Q: What is the target, and where does the binder sit on it?

A: It is an S100 protein from Pteropodinae, a group of fruit bats. The site is a largely hydrophobic helical surface, bordered by a loop and the C-terminal tail. All structures and binding changes here are computational predictions, not observations.

Q: The target sequence is: MSELEKAVVALIGVFHQYSGREGDKHKLKKSELKELLSNELPHFLEEIREQEAVDKVMEALDLDGDGECDFREFMAFVAMVTTACHEFFEQE

The starting binder, a nanobody, is: QVQLQESGGGLVQPGGSLRLSCIASGRISYILVMGWFRQVPGKERTFVSGIFAFADYTYYVNSVKGRFTISRDRAKNTVYLQMNSLKPEDTAVYYCAALALLELRIYWGQGTQVTVSS

Computed backbone of the complex, before any changes:
Amino acid sequence: MSELEKAVVALIGVFHQYSGREGDKHKLKKSELKELLSNELPHFLEEIREQEAVDKVMEALDLDGDGECDFREFMAFVAMVTTACHEFFEQE
Amino acid sequence: QVQLQESGGGLVQPGGSLRLSCIASGRISYILVMGWFRQVPGKERTFVSGIFAFADYTYYVNSVKGRFTISRDRAKNTVYLQMNSLKPEDTAVYYCAALALLELRIYWGQGTQVTVSS
């Protein structure tokens, strides 16, 4: 499996590991998002002890305003962060 | 809020070396990338080198590859730029920069002057 294929599988797998615990919904509640960020992005948010930080991330991801984060919103966050890091290195 | 404090600039002869330091303070938990830019008066700041806060990935503009080395001390929230084989064209004000996660914006230090006399 190529590195890109591994990345696709990992993104889907990580999201579902924390979502979908309750019935048919495939969304992350605020508590599930906090655990995902703490466990999977520990160096981004090394001290997730501030509710304000979690609230800001959820607000940024919650495009629908329903208080939860779906897979599309999660992927938008990943794309936004990745793009910002990439652009930092490509300054000319 | 992230605050950046540079040090280590100065006057050096061509072929010499300097080591720049940048200490980050404030709400530093959200820093994704730290790095160095430089500016010659009358021109825009240009990228020199960058390093991820969470990985061993480093990046350099072509003109400094092999001469400059970026590194970090994660425990002290400090990034270093070791500048070797300095040339007159490396003369500039060097700025520390940090990309913050939540605002996806770059915070800047005050700058430190590096002068390589011909």
């Amino acid at each position: 499996m190529s590195e890109l294929e591994k990345a696709v599988v990992a993104l889907i797998g990580v999201f579902h590991q924390y979502s979908g615990r309750e019935g048919d919904k495939h969304k992350l509640k605020k508590s599930e998002l906090k655990e995902l960020l703490s466990n999977e992005l520990p160096h981004f948010l090394e001290e997730i002890r501030e509710q304000e930080a979690v609230d800001k991330v959820m607000e940024a991801l919650d495009l629908d305003g329903d208080g939860e984060c779906d897979f599309r919103e999660f992927m938008a966050f990943v794309a936004m962060v990745t793009t910002a890091c990439h652009e930092f290195f490509e300054q000319e | 809020q992230v605050q950046l404090q540079e040090s280590g600039g100065g006057l050096v002869q061509p072929g010499g070396s300097l080591r720049l330091s940048c200490i980050a303070s404030g709400r530093i938990s959200y820093i994704l990338v730290m790095g160095w830019f430089r500016q010659v008066p009358g021109k825009e700041r240009t990228f020199v080198s960058g390093i991820f806060a969470f990985a061993d990935y480093t990046y350099y503009v072509n003109s400094v590859k092999g001469r400059f080395t970026i590194s970090r001390d994660r425990a002290k929230n400090t990034v270093y730029l070791q500048m070797n084989s300095l040339k007159p064209e490396d003369t500039a004000v060097y700025y520390c920069a940090a990309l913050a996660l939540l605002e996806l914006r770059i915070y800047w230090g005050q700058g430190t002057q590096v002068t390589v006399s011909s």

Numbering runs sequentially along each chain, without an antibody scheme, and each design is compared with the working design, the best so far.

In the binder, Phe54 touches the target's His43 and Phe44, Ala97 its Phe88, and Leu99 its Ala84, Cys85 and Phe88. Does Phe54→Trp/Ala97→Val/Leu99→Phe sacrifice binding strength?

A: Yes, predicted strength is sacrificed, and no reliable complex emerges. All three side chains grow, so crowding is plausible, though no single change can be blamed.

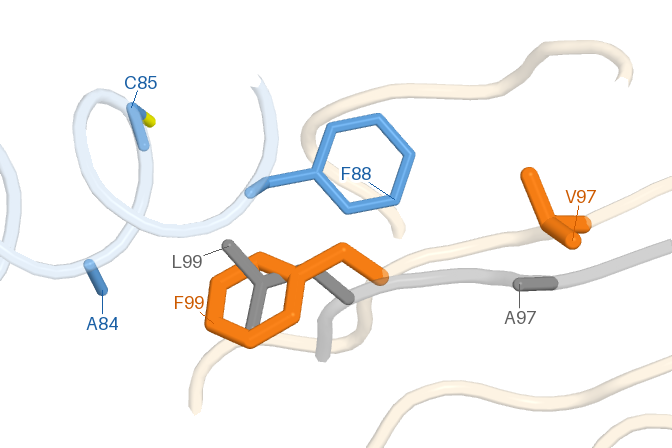
Leu99→Phe and Ala97→Val by the target's Ala84, Cys85 and Phe88, with old side chains gray, new ones orange and target residues blue. Here and below, any dashes link polar atoms that lie close in one sampled model; the text follows the consensus of the predictions, so the two can differ.

Q: Ile106 in CDR3 rests on the target's Phe88. Is the Ile106→Thr variant worse at binding?

A: No, it is predicted to be about equivalent, and Ile106 stays. Threonine only grazes Phe88, which suggests that close packing here matters little.

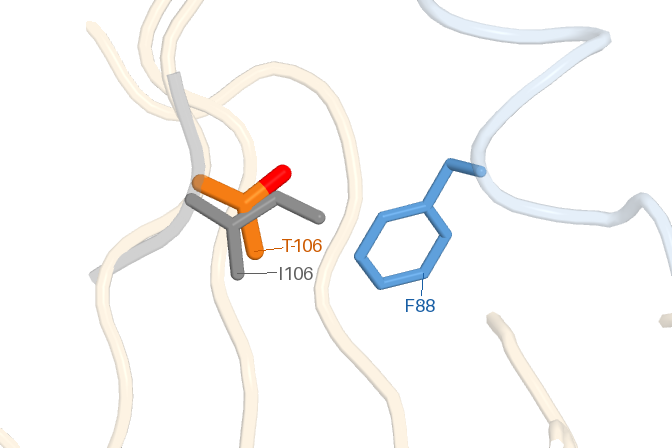
Ile106→Thr beside the target's Phe88.

Q: Tyr57 in CDR2 has no lasting contact, while Leu101 in CDR3 meets the target's Phe44, Leu45, Phe77 and Val81. Is Tyr57→Thr/Leu101→Phe a gain-of-affinity change?

A: Yes, predicted affinity improves, and both changes enter the working design. Phe101 keeps those partners and reaches Val57, while Thr57 stays off the target. The ring probably fills this hydrophobic pocket better, though its effect is not isolated.

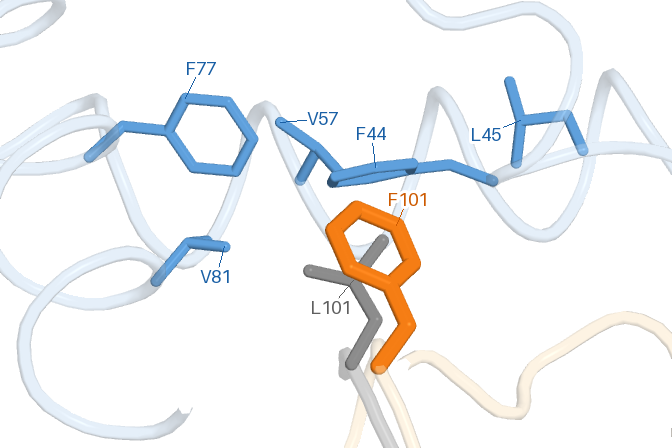
Leu101→Phe among the target's Phe44, Leu45, Val57, Phe77 and Val81.

Q: Val33 in CDR1 touches the target's Cys85, Phe88 and Phe89. In CDR2, Phe54 touches its His43 and Phe44, and Ala55 has no steady partner. Does Val33→Ala/Phe54→Arg/Ala55→Leu sacrifice strength?

A: No, modelled strength improves, and all three are carried forward. Ala33 keeps Phe88 and Phe89, Arg54 forms a salt bridge with the target's Glu46, and both Arg54 and Leu55 lie against His43. A positive charge may suit this acidic loop, but the credit belongs to the set.

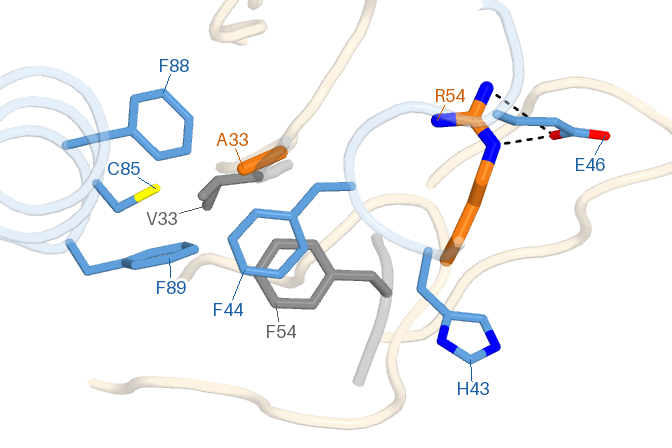
Phe54→Arg and Val33→Ala with the target's His43, Phe44, Glu46, Cys85, Phe88 and Phe89.

Q: Tyr30 in CDR1 now hydrogen-bonds to the target's Glu50. Is the Tyr30→Asn variant worse at binding?

A: No, it is predicted to be better and becomes the working design. Asn30 has no steady contact, but the binder's Asn62 gains a hydrogen bond to the target's Glu92, and Leu104 reaches the target's Val81. Removing the ring may let the binder settle differently.

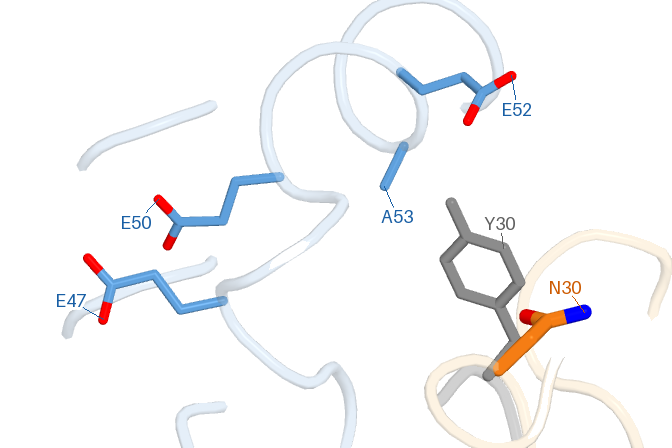
Tyr30→Asn near the target's Glu47, Glu50, Glu52 and Ala53.

Q: Tyr59 in CDR2 lies against the target's Phe89 and Gln91, and Leu104 in CDR3 against its Met80, Val81 and Ala84. Does Tyr59→Phe/Leu104→Tyr gain affinity?

A: No, computed affinity drops sharply. Phe59 keeps only Phe89, Tyr104 loses its hold, and the binder's Leu99 and Phe101 lose contacts too, as does Arg27. Tyrosine may be too bulky for the patch under position 104, although the missing hydroxyl at 59 could contribute.

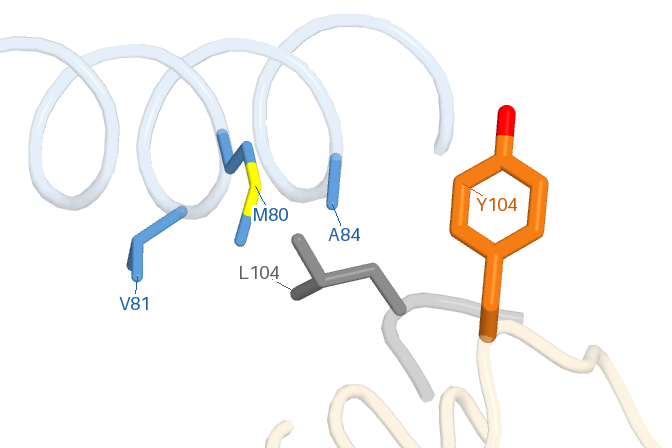
Leu104→Tyr by the target's Met80, Val81 and Ala84.

Q: Does Tyr59→Met alone, at that same contact with Phe89 and Gln91, sacrifice strength?

A: Yes, predicted strength falls. Methionine keeps Phe89 but misses Gln91, and the binder's Asn62 parts from the target's Glu92. Tyrosine's ring and polar tip seem better suited to a tail that is both aromatic and polar.

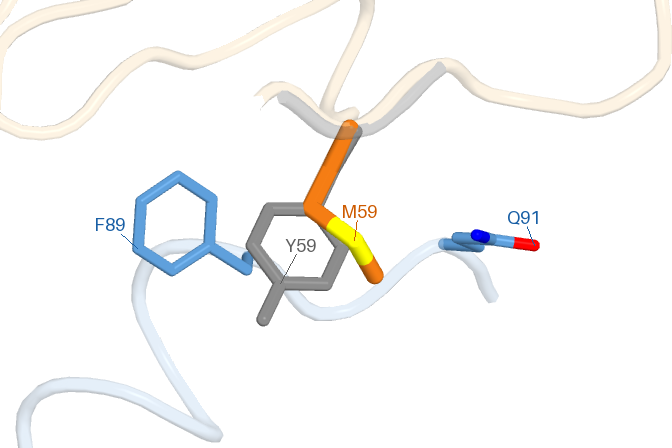
Tyr59→Met beside the target's Phe89 and Gln91.

Q: Ser29 in CDR1 touches the target's Glu46. Is the Ser29→Leu variant worse at binding?

A: No, it is modelled as roughly equivalent, so serine stays. Leucine still touches Glu46, and extra hydrophobic bulk apparently adds little beside a charged loop. Asn62 again leaves Glu92, so that bond seems dispensable.

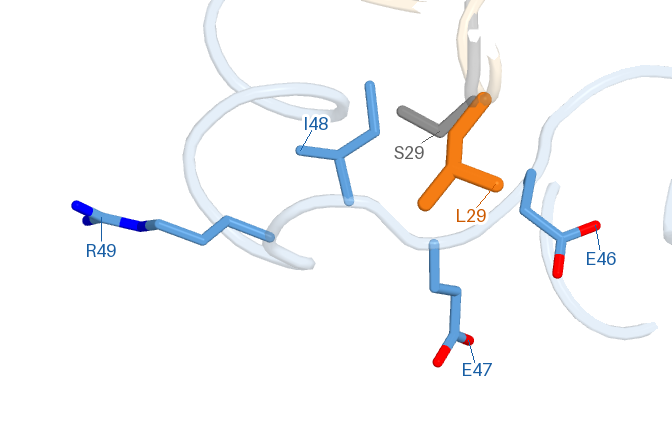
Ser29→Leu near the target's Glu46, Glu47, Ile48 and Arg49.

Q: Leu55 now touches the target's His43 and Phe44, and Leu102 in CDR3 its Ala53. Does Leu55→Val/Leu102→Pro gain affinity?

A: No, expected affinity is reduced. Val55 keeps both partners, Pro102 shifts to the target's Lys56, and the binder's Arg54 loses a hydrogen bond to the His43 backbone. Proline may constrain CDR3, or valine may unsettle its neighbour.

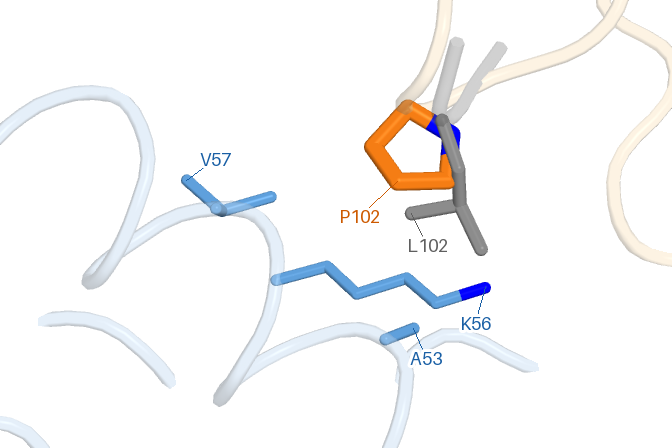
Leu102→Pro by the target's Ala53, Lys56 and Val57.

Q: Does Tyr59→Leu, again facing the target's Phe89 and Gln91, sacrifice strength?

A: Yes, strength is predicted to decline. Like methionine, leucine holds Phe89 and loses Gln91, suggesting that hydrophobicity alone is not enough here.

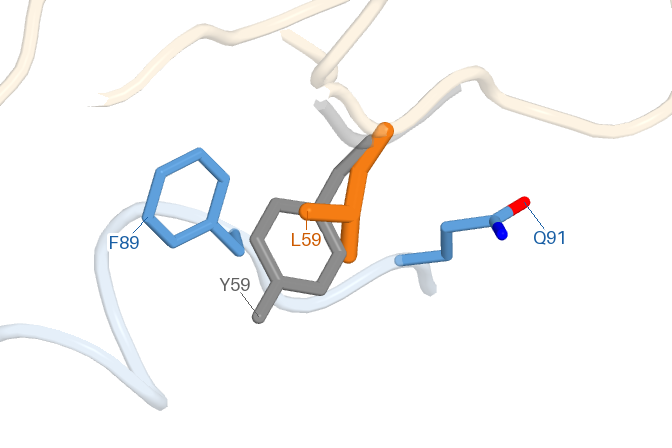
Tyr59→Leu beside the target's Phe89 and Gln91.

Q: Gly35 in CDR1 just brushes the target's Phe88, and Phe52 in CDR2 contacts its Phe44, Cys85 and Phe89. Is the Gly35→Glu/Phe52→Leu variant worse at binding?

A: Yes, it is predicted to be far worse, with no dependable placement on the target. Glutamate probably forces charge and bulk into a tight hydrophobic spot, while leucine gives up aromatic packing. Either could be responsible.

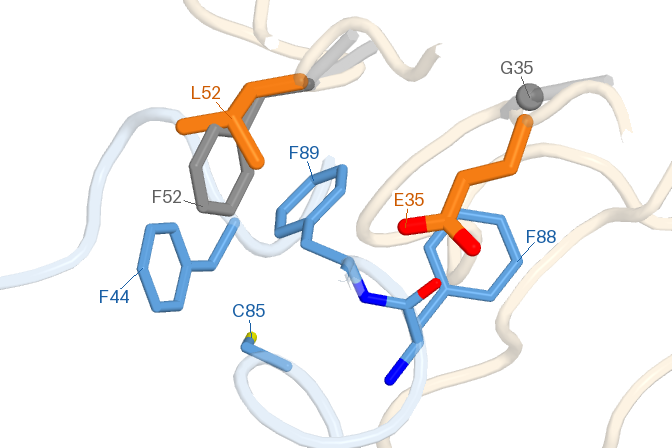
Phe52→Leu and Gly35→Glu laid onto the earlier design's pose, with the target's Phe44, Cys85, Phe88 and Phe89.

Q: Leu99 in CDR3 sits on the target's Ala84, Cys85 and Phe88, and Leu102 on its Ala53. Does Leu99→Ile/Leu102→Met gain affinity?

A: No, modelled affinity decreases. Met102 adds the target's Leu45 and Lys56, but Ile99 loses Cys85. Isoleucine branches closer to the backbone and may fit less well, though the two effects cannot be separated.

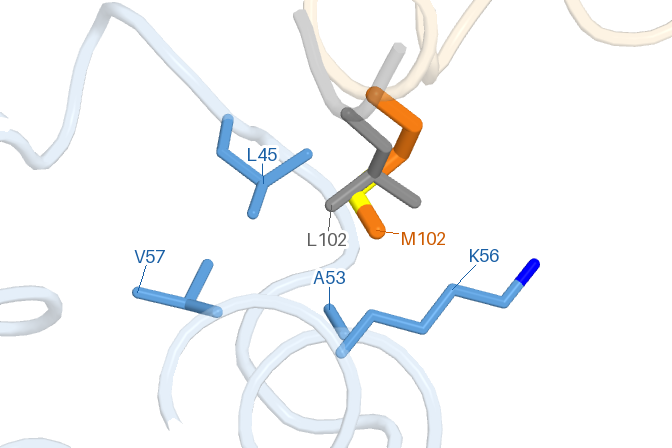
Leu102→Met among the target's Leu45, Ala53, Lys56 and Val57.

Q: Does Leu99→Tyr alone, over the same Ala84, Cys85 and Phe88, sacrifice strength?

A: Yes, predicted strength falls steeply, and the complex becomes uncertain. The space probably cannot take an aromatic ring, which also fits the earlier design containing Phe99.

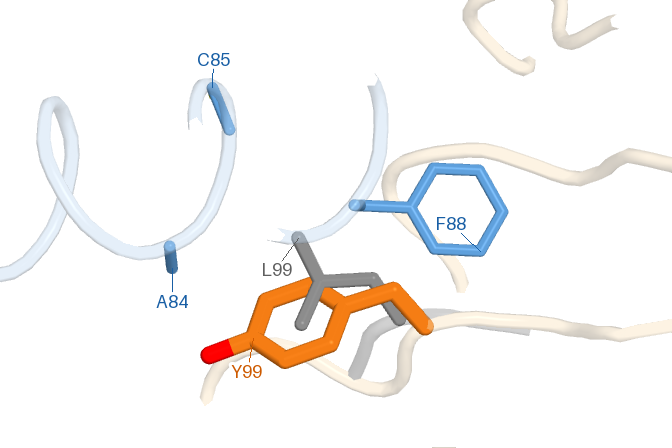
Leu99→Tyr by the target's Ala84, Cys85 and Phe88.

Q: Arg27 in CDR1 forms a salt bridge with the target's Glu52, Gly50 in CDR2 skims its Phe89, and Phe101 sits among its Phe44, Leu45, Phe77 and Val81. Is the Arg27→Leu/Gly50→Arg/Phe101→Ala variant worse at binding?

A: Yes, it is computed to be much worse, with no convincing bound arrangement. The lost charge pair, the crowding at 50 and the emptied pocket could each contribute.

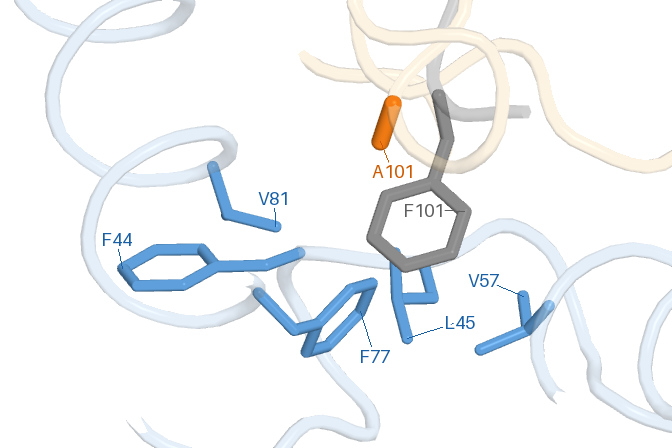
Phe101→Ala among the target's Phe44, Leu45, Val57, Phe77 and Val81.

Q: Met34 in CDR1 lightly touches the target's Phe88, Phe52 meets its Phe44, Cys85 and Phe89, and Phe101 occupies that same pocket. Does Met34→Val/Phe52→Trp/Phe101→Leu gain affinity?

A: No, predicted affinity is lower. Val34 and Trp52 keep the old contacts, but Leu101 loses the target's Phe44 and Phe77. That fits a pocket preferring phenylalanine, although the other changes may matter too.

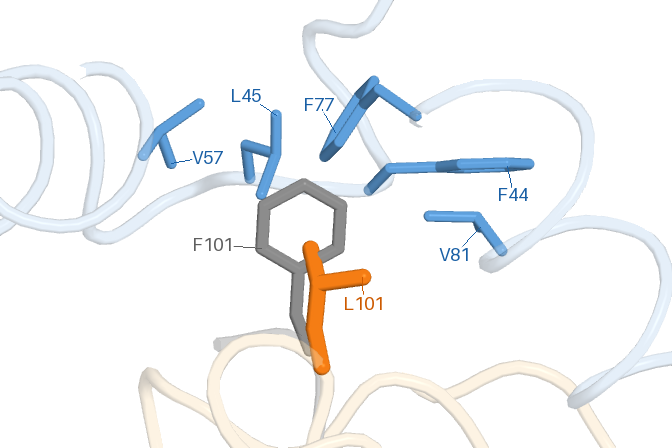
Phe101→Leu among the target's Phe44, Leu45, Val57, Phe77 and Val81.

Q: In CDR1, Ser29 touches the target's Glu46, Ala33 its Phe88 and Phe89, and Gly35 just reaches Phe88. Does Ser29→Tyr/Ala33→Ile/Gly35→Met sacrifice strength?

A: Yes, the predicted loss is large, and no trustworthy complex results. Since position 29 tolerates leucine, crowding against Phe88 from 33 or 35 is a reasonable guess.

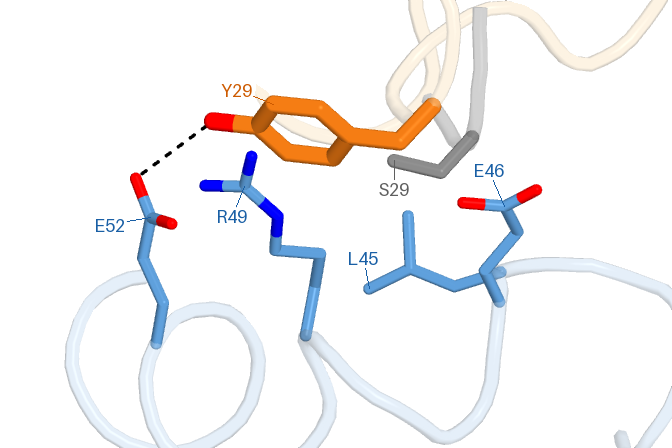
Ser29→Tyr near the target's Leu45, Glu46, Arg49 and Glu52.

Q: Is the Ser29→Gly variant, which removes the side chain touching Glu46, worse at binding?

A: No, it is predicted to be better, and glycine joins the working design. Its backbone hydrogen-bonds to the backbone of the target's Glu46, although the binder's Arg27 loses its bridge to Glu52. Glycine's flexibility probably permits the closer approach.

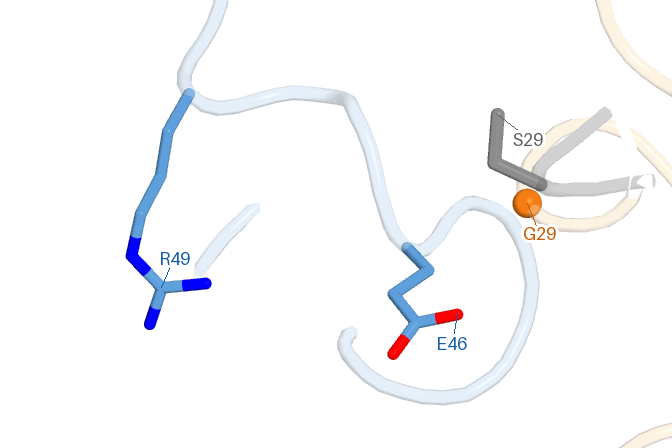
Ser29→Gly beside the target's Glu46 and Arg49.

Q: Phe52 still contacts the target's Phe44, Cys85 and Phe89, and Tyr59 its Phe89 and Gln91. Does Phe52→Trp/Tyr59→Gln gain affinity?

A: No, computed affinity falls. Trp52 keeps its partners, and Gln59 touches Phe89 and hydrogen-bonds to Gln91, so the contacts do not explain the loss.

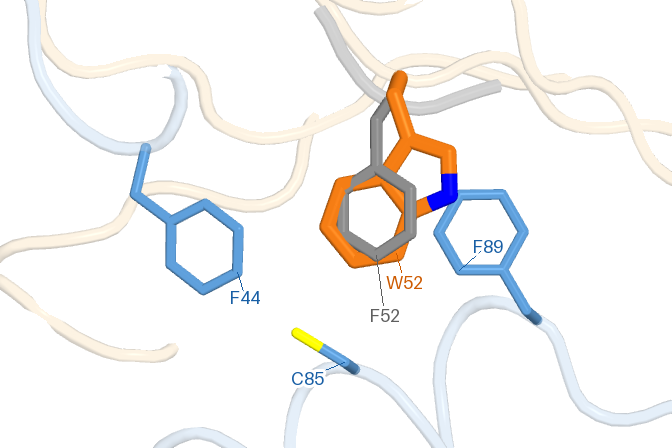
Phe52→Trp with the target's Phe44, Cys85 and Phe89.

Q: Ile106 still rests on the target's Phe88. Does Ile106→Val sacrifice strength?

A: No, predicted strength is about preserved, and isoleucine stays. Valine keeps the Phe88 contact, and as with threonine, the position seems tolerant of a smaller side chain.

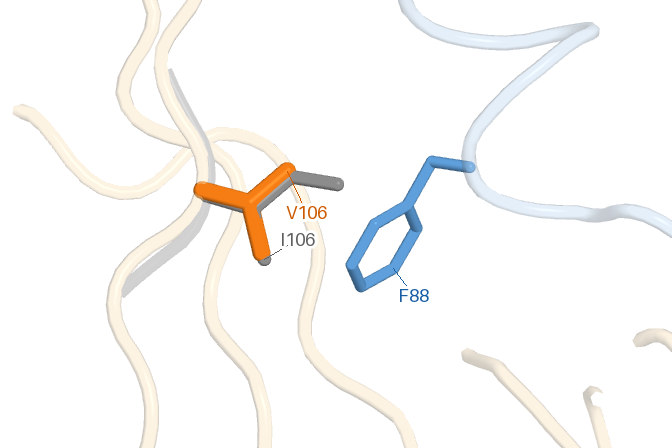
Ile106→Val beside the target's Phe88.

Q: Which design is best overall?

A: The one carrying Ser29→Gly/Tyr30→Asn/Val33→Ala/Phe54→Arg/Ala55→Leu/Tyr57→Thr/Leu101→Phe. It is predicted to bind far better than the start, with a confidently modelled interface.

Its sequence is: QVQLQESGGGLVQPGGSLRLSCIASGRIGNILAMGWFRQVPGKERTFVSGIFARLDTTYYVNSVKGRFTISRDRAKNTVYLQMNSLKPEDTAVYYCAALAFLELRIYWGQGTQVTVSS

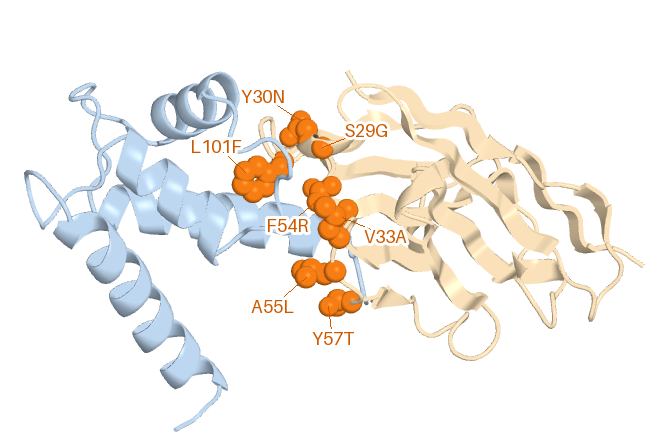
The whole final complex, with the target pale blue, the binder pale orange and side chains that differ from the start as orange spheres.

Q: What does this target want from a binder?

A: The predictions favor a closely fitted hydrophobic core. The binder's Phe101 fills the pocket of the target's Phe44, Leu45, Phe77 and Val81. Leucines at 99 and 104 cover the target's helix from Met80 to Phe88, Phe52 spans its Phe44, Cys85 and Phe89, and Tyr59 reaches its Phe89 and Gln91. Framework residues Phe37 and Phe47 also rest on the target's Phe88.

At the target's loop from His43 to Glu46, they favor backbone hydrogen bonds from the binder's Gly29 and Arg54, with Leu55 alongside. Asparagine does better than tyrosine at 30, while 106 tolerates smaller residues.

They argue most directly against tyrosine at 99 and methionine or leucine at 59. From combined changes only, they also discourage tyrosine at 104, shrinking Phe101, replacing Phe52, and adding bulk at 33, 35 or 50, close to the target's Phe88 and Phe89.